User: The target is a polymerase beta nucleotidyltransferase domain-containing protein from Bacillota.

Target sequence: MTSNFISVETIMEKITPIFEKYPINKAILFGSYAKGDATINSDVDLYIDTNGKLRGLDFVGLLEILVNTLEMDIDLIDKSHIEQDSLIMQEIENGGMVIYEKSKDYSKDN

Starting minibinder sequence: PGRLRRMADASIDRLIIYARARRPDAMEAERAVTLRIEGAMDTPERPRLVLMARRLFERLRRRQ

Backbone model:
Amino acid sequence: MTSNFISVETIMEKITPIFEKYPINKAILFGSYAKGDATINSDVDLYIDTNGKLRGLDFVGLLEILVNTLEMDIDLIDKSHIEQDSLIMQEIENGGMVIYEKSKDYSKDN
Amino acid sequence: PGRLRRMADASIDRLIIYARARRPDAMEAERAVTLRIEGAMDTPERPRLVLMARRLFERLRRRQ
């Protein structure tokens, strides 16, 4: 039921080469895009786990690159920016969609 | 560049945490972070990084 011009598949395609350049272990899409009810003006809500290695100005730099690449409003959250028991974290845990994991993913069948 | 950069990074991180927790003085903290970046950076990239930080904080204020 998405009414905007960018798909989750396109988001994944565009962010993957960017995230490979950063110390990002996992990225989770949440909010309206993850629920499938995004509209033309919806933010792309992204949660990233950087194991504390993407700090301050480097985080701001990543956000700028993502905004320029997706040409969308982006709400970017690092794990360290929010409390574990927050409403935002509950939304991420309950409805989030993992869209990137570091290249040593062992999820495929042997 | 290492120590001063890490202090600026910690200030930015704290501001983001404060803004996400909806602390009422996030605007004053933004000004303090801008000054800390200007005082801690020793590269020609400083003006761009200050602008990028201001844009982030503007977004956080509007969305909180």
């Amino acid at each position: 039921m998405t009414s905007n011009f960018i798909s989750v598949e396109t988001i994944m395609e565009k962010i993957t080469p960017i995230f490979e350049k950063y110390p990002i272990n996992k990225a989770i899409l949440f909010g309206s895009y993850a629920k499938g009810d995004a509209t033309i003006n919806s933010d792309v809500d992204l949660y990233i786990d950087t194991n504390g290695k993407l700090r301050g100005l480097d985080f701001v730099g990543l956000l700028e690159i993502l905004v320029n690449t997706l040409e969308m409003d982006i709400d970017l959250i690092d794990k360290s920016h929010i409390e574990q028991d927050s409403l935002i974290m509950q939304e991420i845990e309950n409805g989030g969609m993992v869209i990137y994991e570091k290249s040593k993913d062992y999820s495929k069948d042997n | 560049p290492g120590r001063l950069r890490r202090m600026a990074d910690a200030s930015i991180d704290r501001l983001i945490i404060y803004a996400r927790a909806r602390r009422p003085d996030a605007m004053e903290a933004e000004r303090a972070v801008t000054l800390r970046i200007e005082g801690a950076m020793d590269t020609p990239e400083r003006p761009r990084l200050v602008l990028m930080a201001r844009r982030l904080f503007e977004r956080l204020r509007r969305r909180q």

Model: All structures and binding outcomes here are predicted rather than measured.

User: What do Asp9Leu and Arg20Glu do in the binder's first helix?

Model: Computed binding goes down sharply. Originally, Asp9 hydrogen-bonds to the backbone of target Leu57, and Arg20 forms a salt bridge with target Asp75. Leucine's side chain cannot hydrogen-bond, and glutamate may repel Asp75, but the variant has no reliable pose to check this against.

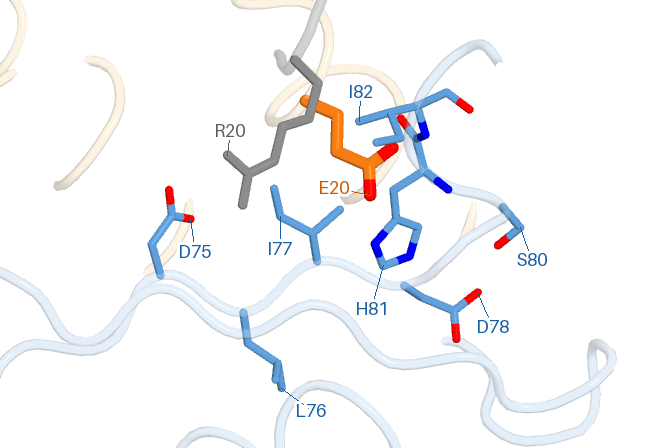
Arg20Glu is overlaid on the starting pose near target Asp75 and Leu76, with the old side chain gray, the new orange and target residues blue. Each close-up shows one of several predicted models, with close polar atoms joined by dashes; a bond that most other predictions lack is treated as absent in the text.

User: What about Ile16Phe with Arg55Glu?

Model: The pair is expected to hurt. Binder Ile16 rests against target Phe59 and His81, while binder Arg55 has no lasting contact. A ring might crowd that spot, though the new placement is uncertain.

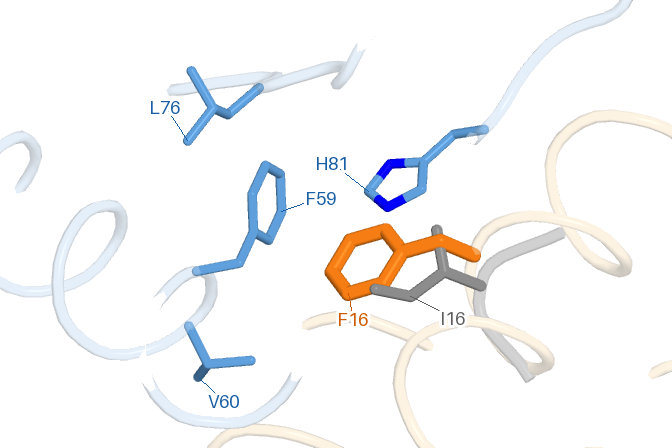
Ile16Phe appears beside target Phe59 and His81.

User: And Leu15Gly with Leu49Phe?

Model: This variant is strongly favored by the calculation and becomes the reference. In helix 3, Leu49 only grazes target Leu57, whereas phenylalanine lies against target Leu57, Val60 and Gly61, plausibly burying more nonpolar surface. Position 15 has no stable contact either way, but its contribution cannot be separated.

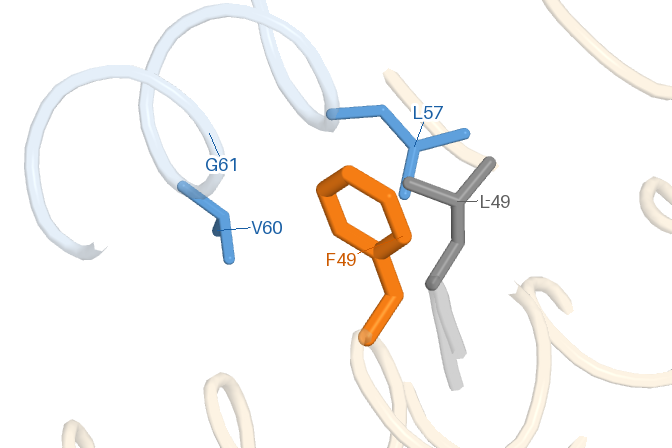
Leu49Phe is shown with target Leu57, Val60 and Gly61.

User: How do Asp9Glu and Leu60His compare with that reference?

Model: The predicted effect is strongly negative, and no dependable pose emerges. Glutamate keeps the charge but may be too long for Asp9's bond to the target Leu57 backbone. Binder Leu60 only brushes target Asp75 beforehand.

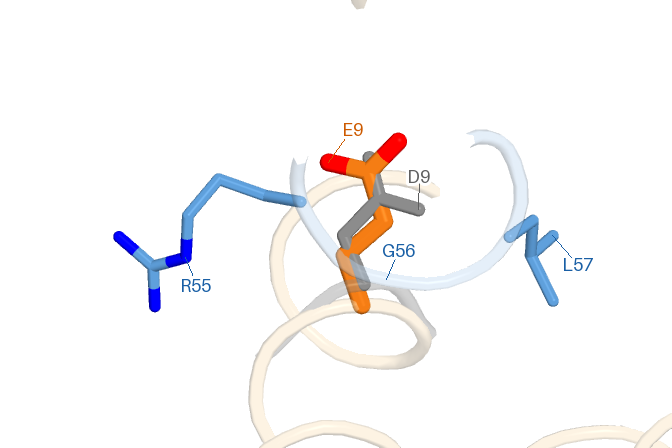
Asp9Glu is drawn with target Arg55, Gly56 and Leu57.

User: What happens with Ile16Thr and Phe49Ile?

Model: They are predicted to be very damaging. Smaller side chains could cover less of target Phe59 at binder position 16, and less of target Leu57 and Val60 at 49, although the variant's geometry is unresolved.

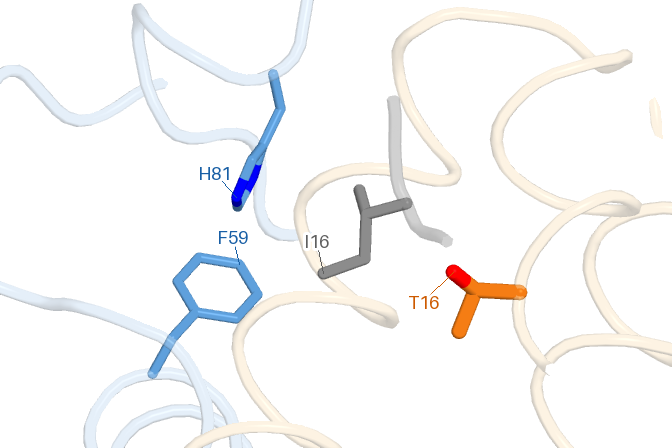
Ile16Thr is laid onto the reference pose beside target Phe59 and His81.

User: How about Arg5Met with Asp13Gly?

Model: Computed binding falls steeply, with no trustworthy pose. The changes remove the charges behind helix 1's salt bridges from Arg5 to target Asp58 and from Asp13 to target Arg55. Glycine may also loosen the helix.

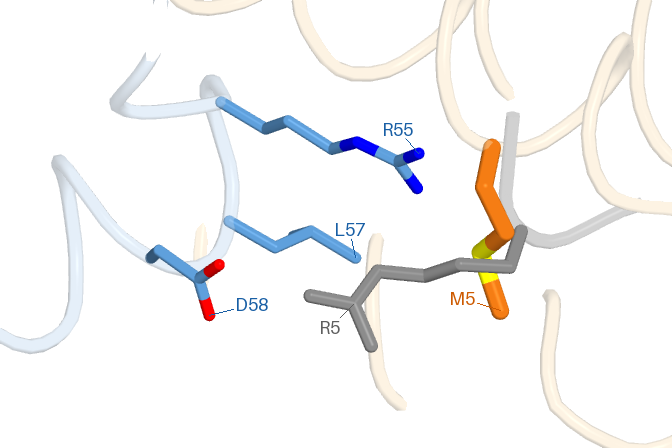
Arg5Met appears with target Leu57 and Asp58.

User: What if Asp9Glu accompanies Ile17Val?

Model: The calculation strongly disfavors it. Glu9 loses the hydrogen bond to target Leu57 and sits near the like charge of target Asp58. Ile17 leans on target His81, which the shorter valine only skims. Either change could be responsible.

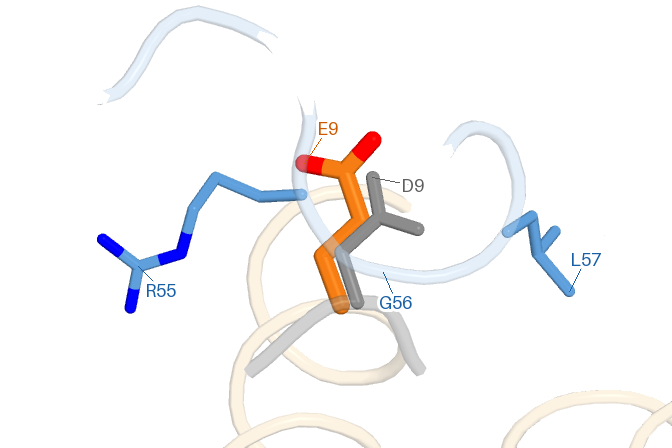
Asp9Glu is shown near target Gly56 and Leu57.

User: And Asp9Leu with Arg63Ala?

Model: This is expected to hurt badly. Neither Asp9's hydrogen bond nor the salt bridge from helix 3's Arg63 to target Asp75 can form with these nonpolar side chains. Where the binder then sits is unclear.

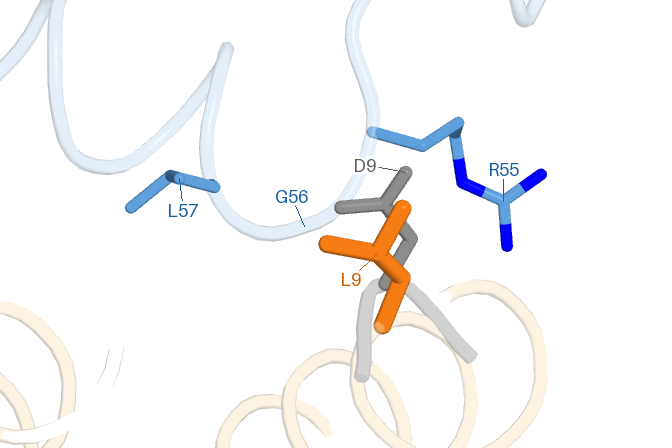
Asp9Leu is drawn beside target Arg55, Gly56 and Leu57.

User: What do Asp13Ala and Met52Gln do?

Model: Their predicted effect is very negative, leaving no credible pose. Alanine cannot reproduce Asp13's bonds to target Arg55 and the Gly56 backbone. Glutamine may pack less well than helix 3's Met52 against target Glu64.

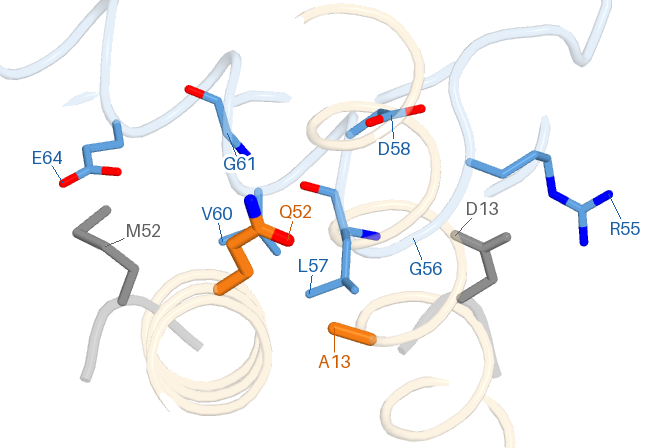
Asp13Ala and Met52Gln are overlaid on the reference pose near target Arg55, Gly56 and Glu64.

User: How do Ile37Trp and Met52Tyr fare?

Model: Computed binding drops greatly. In helix 2, Ile37 touches target Leu57, but tryptophan finds no stable contact. Tyr52 keeps target Glu64 and adds Val60, and binder Arg55 gains a salt bridge to target Asp73. Lost packing or excess bulk may outweigh those gains.

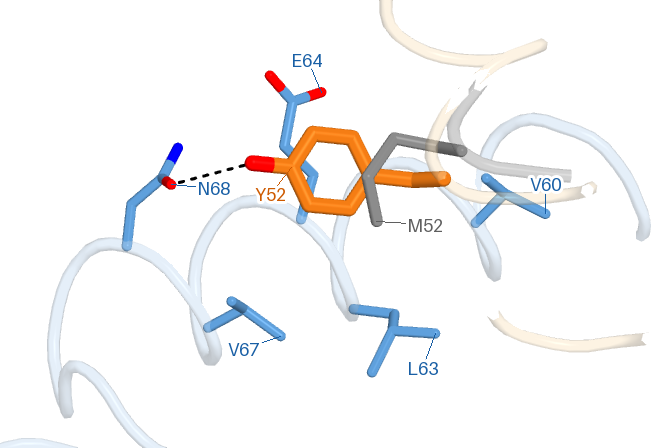
Met52Tyr appears with target Val60 and Glu64.

User: What about Arg48Pro with Arg63Asn?

Model: They are predicted to be tolerated, and the reference stays. Position 48 loses its salt bridge to target Glu64, Asn63 only grazes target Asp43 and Asp75, and binder Met41 leaves target Leu57. Binder Arg55 now pairs with Glu64, perhaps compensating.

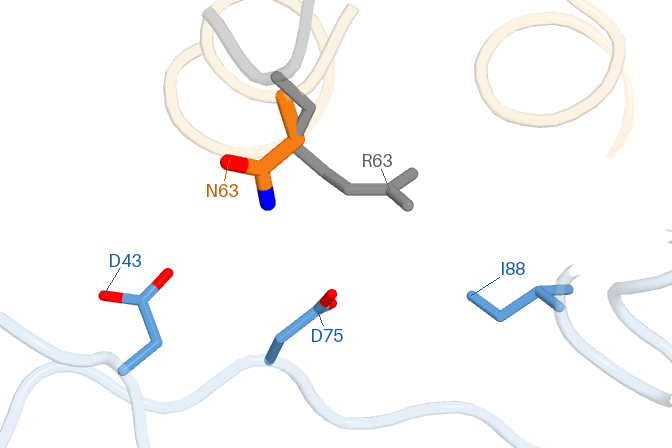
Arg63Asn is shown with target Asp43 and Asp75.

User: And Asp13Glu with Phe49Leu?

Model: Computed binding hardly moves, so neither is kept. Glu13 loses the salt bridge to target Arg55 but retains the bond to target Gly56 and adds one to His81. That may offset Leu49 touching only target Leu57, or the ring may matter little.

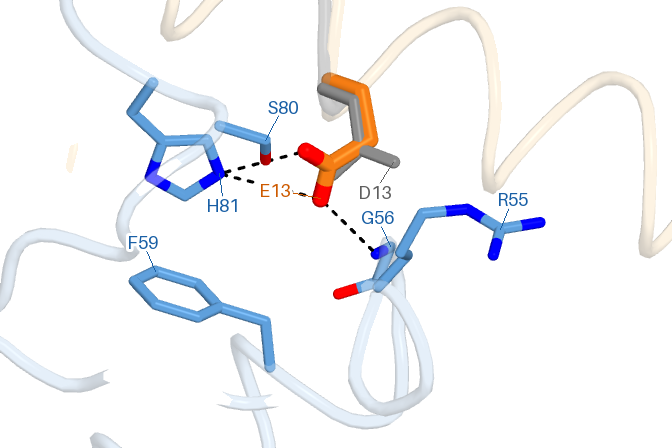
Asp13Glu is drawn with target Arg55, Gly56 and His81.

User: What comes of Arg5Gly and Phe49Trp?

Model: The pair is heavily disfavored by the calculation. Glycine gives up Arg5's contacts with target Leu57 and Asp58, a plausible cost. Without a reliable pose, tryptophan's fit cannot be judged.

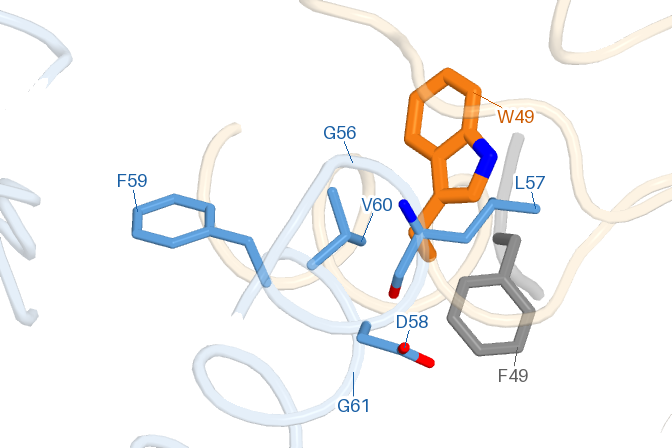
Phe49Trp is laid onto the reference pose near target Leu57, Val60 and Gly61.

User: How about Phe49Ser with Met52Trp?

Model: This is predicted to be highly damaging. Small, polar serine scarcely reaches target Leu57 and Val60, and binder Ile37 also loses Leu57. Trp52 adds target Val67 and binder Ala53 meets Val60, apparently without making up the difference.

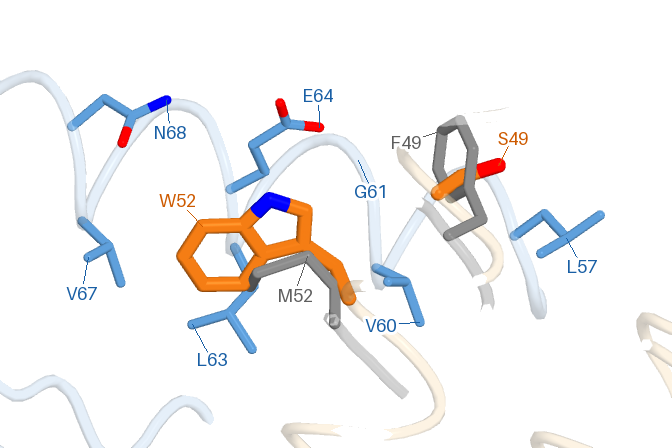
Met52Trp and Phe49Ser appear with target Leu57, Val60, Glu64 and Val67.

User: And Asp9Leu with Ile17Asp?

Model: Computed binding goes far down, and the binder cannot be placed with confidence. Likely costs are Asp9's bond to the target backbone and Ile17's nonpolar contact with target His81.

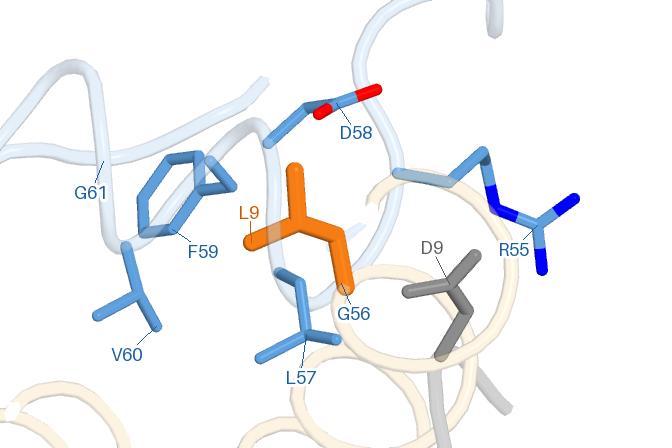
Asp9Leu is overlaid on the reference pose beside target Gly56 and Leu57.

User: What do Ala26Glu and Phe49Trp do?

Model: They are expected to help greatly, and this variant becomes the reference. Position 26, in helix 2, has no stable contact before or after, and Trp49 touches only target Leu57, so their own contacts do not explain it. Elsewhere, binder Arg55 and Arg59 replace Arg48 in pairing with target Glu64, and binder Leu56 meets target Val60, while binder Ile37 and Met41 leave Leu57. Helix 3 may be better seated.

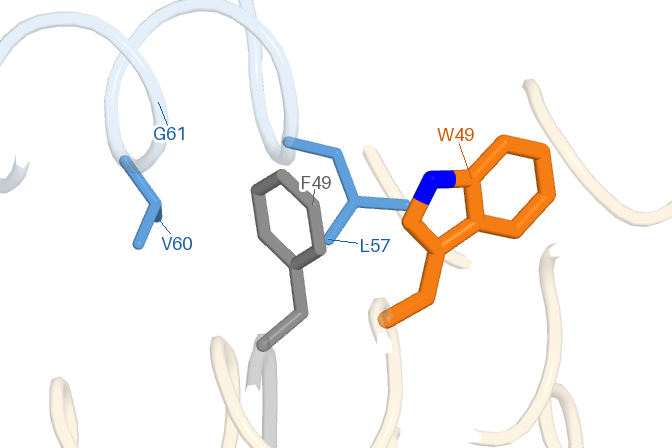
Phe49Trp is shown with target Leu57, Val60 and Gly61.

User: How do Trp49Phe and Arg63Lys compare with it?

Model: The predicted effect is about neutral, so the reference stands. Either ring contacts target Leu57, suggesting tryptophan is not essential. Lysine keeps the salt bridge to target Asp43 but loses arginine's bonds to target Asp75 and Ile74, and binder Arg59 releases target Glu64.

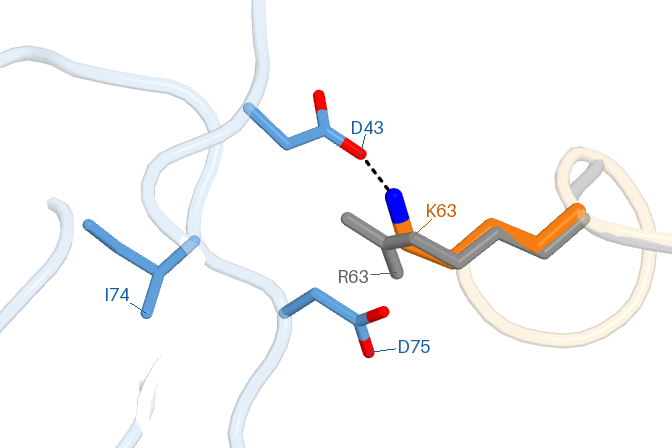
Arg63Lys is drawn with target Asp43, Ile74 and Asp75.

User: What about Asp13Thr with Leu56Met?

Model: Computed binding is essentially unchanged, and neither carries forward. Thr13 merely brushes target Arg55 and Gly56, where aspartate bonds to both. Met56 keeps target Val60 and adds Leu63, while binder Met52 gains target Gly61, so packing may compensate.

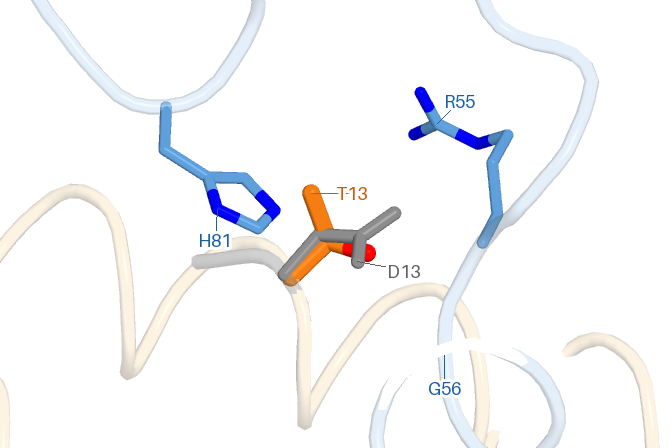
Asp13Thr appears beside target Arg55, Gly56 and His81.

User: And Arg48Glu with Met52Ala?

Model: The calculation disfavors them. Alanine still touches target Glu64 but loses methionine's reach to target Val60, possibly leaving a gap. Position 48 has no lasting contact either way, though its charge reversal could contribute.

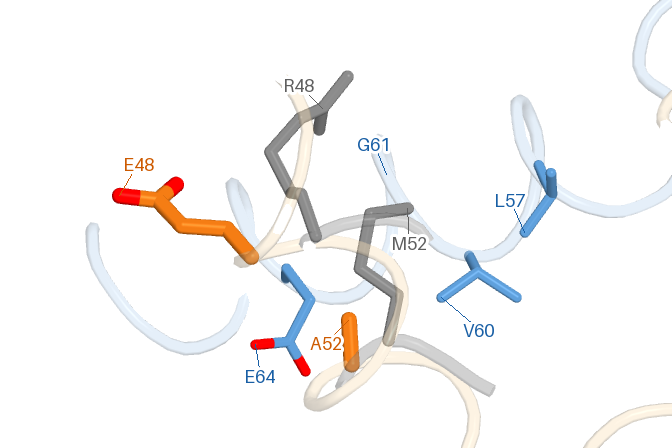
Met52Ala and Arg48Glu are shown with target Val60 and Glu64.

User: Which design ranks highest overall?

Model: The one carrying Leu15Gly, Ala26Glu and Leu49Trp relative to the start. Its computed binding is far better, and its interface is confidently predicted.

Final sequence: PGRLRRMADASIDRGIIYARARRPDEMEAERAVTLRIEGAMDTPERPRWVLMARRLFERLRRRQ

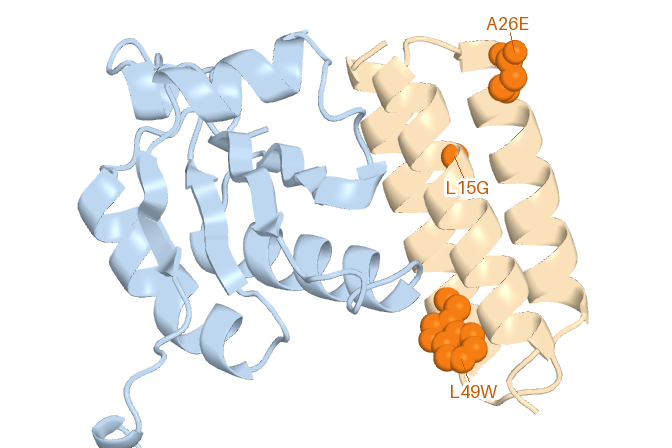
The whole complex shows the target in pale blue, the binder in pale orange and side chains differing from the start as orange spheres.

User: What does this target want from a binder?

Model: Since the changes come in pairs, individual preferences are inferences. On helix 1, the predictions favor a short hydrogen-bond acceptor, Asp9, at the target Leu57 backbone, and positive Arg5 and Arg20 opposite target Asp58 and Asp75. Isoleucines at 12, 16 and 17 cover target Leu57, Phe59 and His81. Position 13 accepts aspartate and, in the pairings seen, glutamate or threonine.

On helix 3, they favor a sizeable hydrophobic residue at 49, such as tryptophan or phenylalanine, against target Leu57, with Met52 and leucine or methionine at 56 over target Val60. Binder arginines complement target Glu64, Asp43 and Asp75, though some appear replaceable.

The predictions argue against replacing Asp9, even with glutamate, removing the positive charge at 5 or 20, shrinking 13 to glycine or alanine, putting serine or isoleucine at 49, or exchanging Ile16 or Met52 for aromatic, smaller or polar side chains.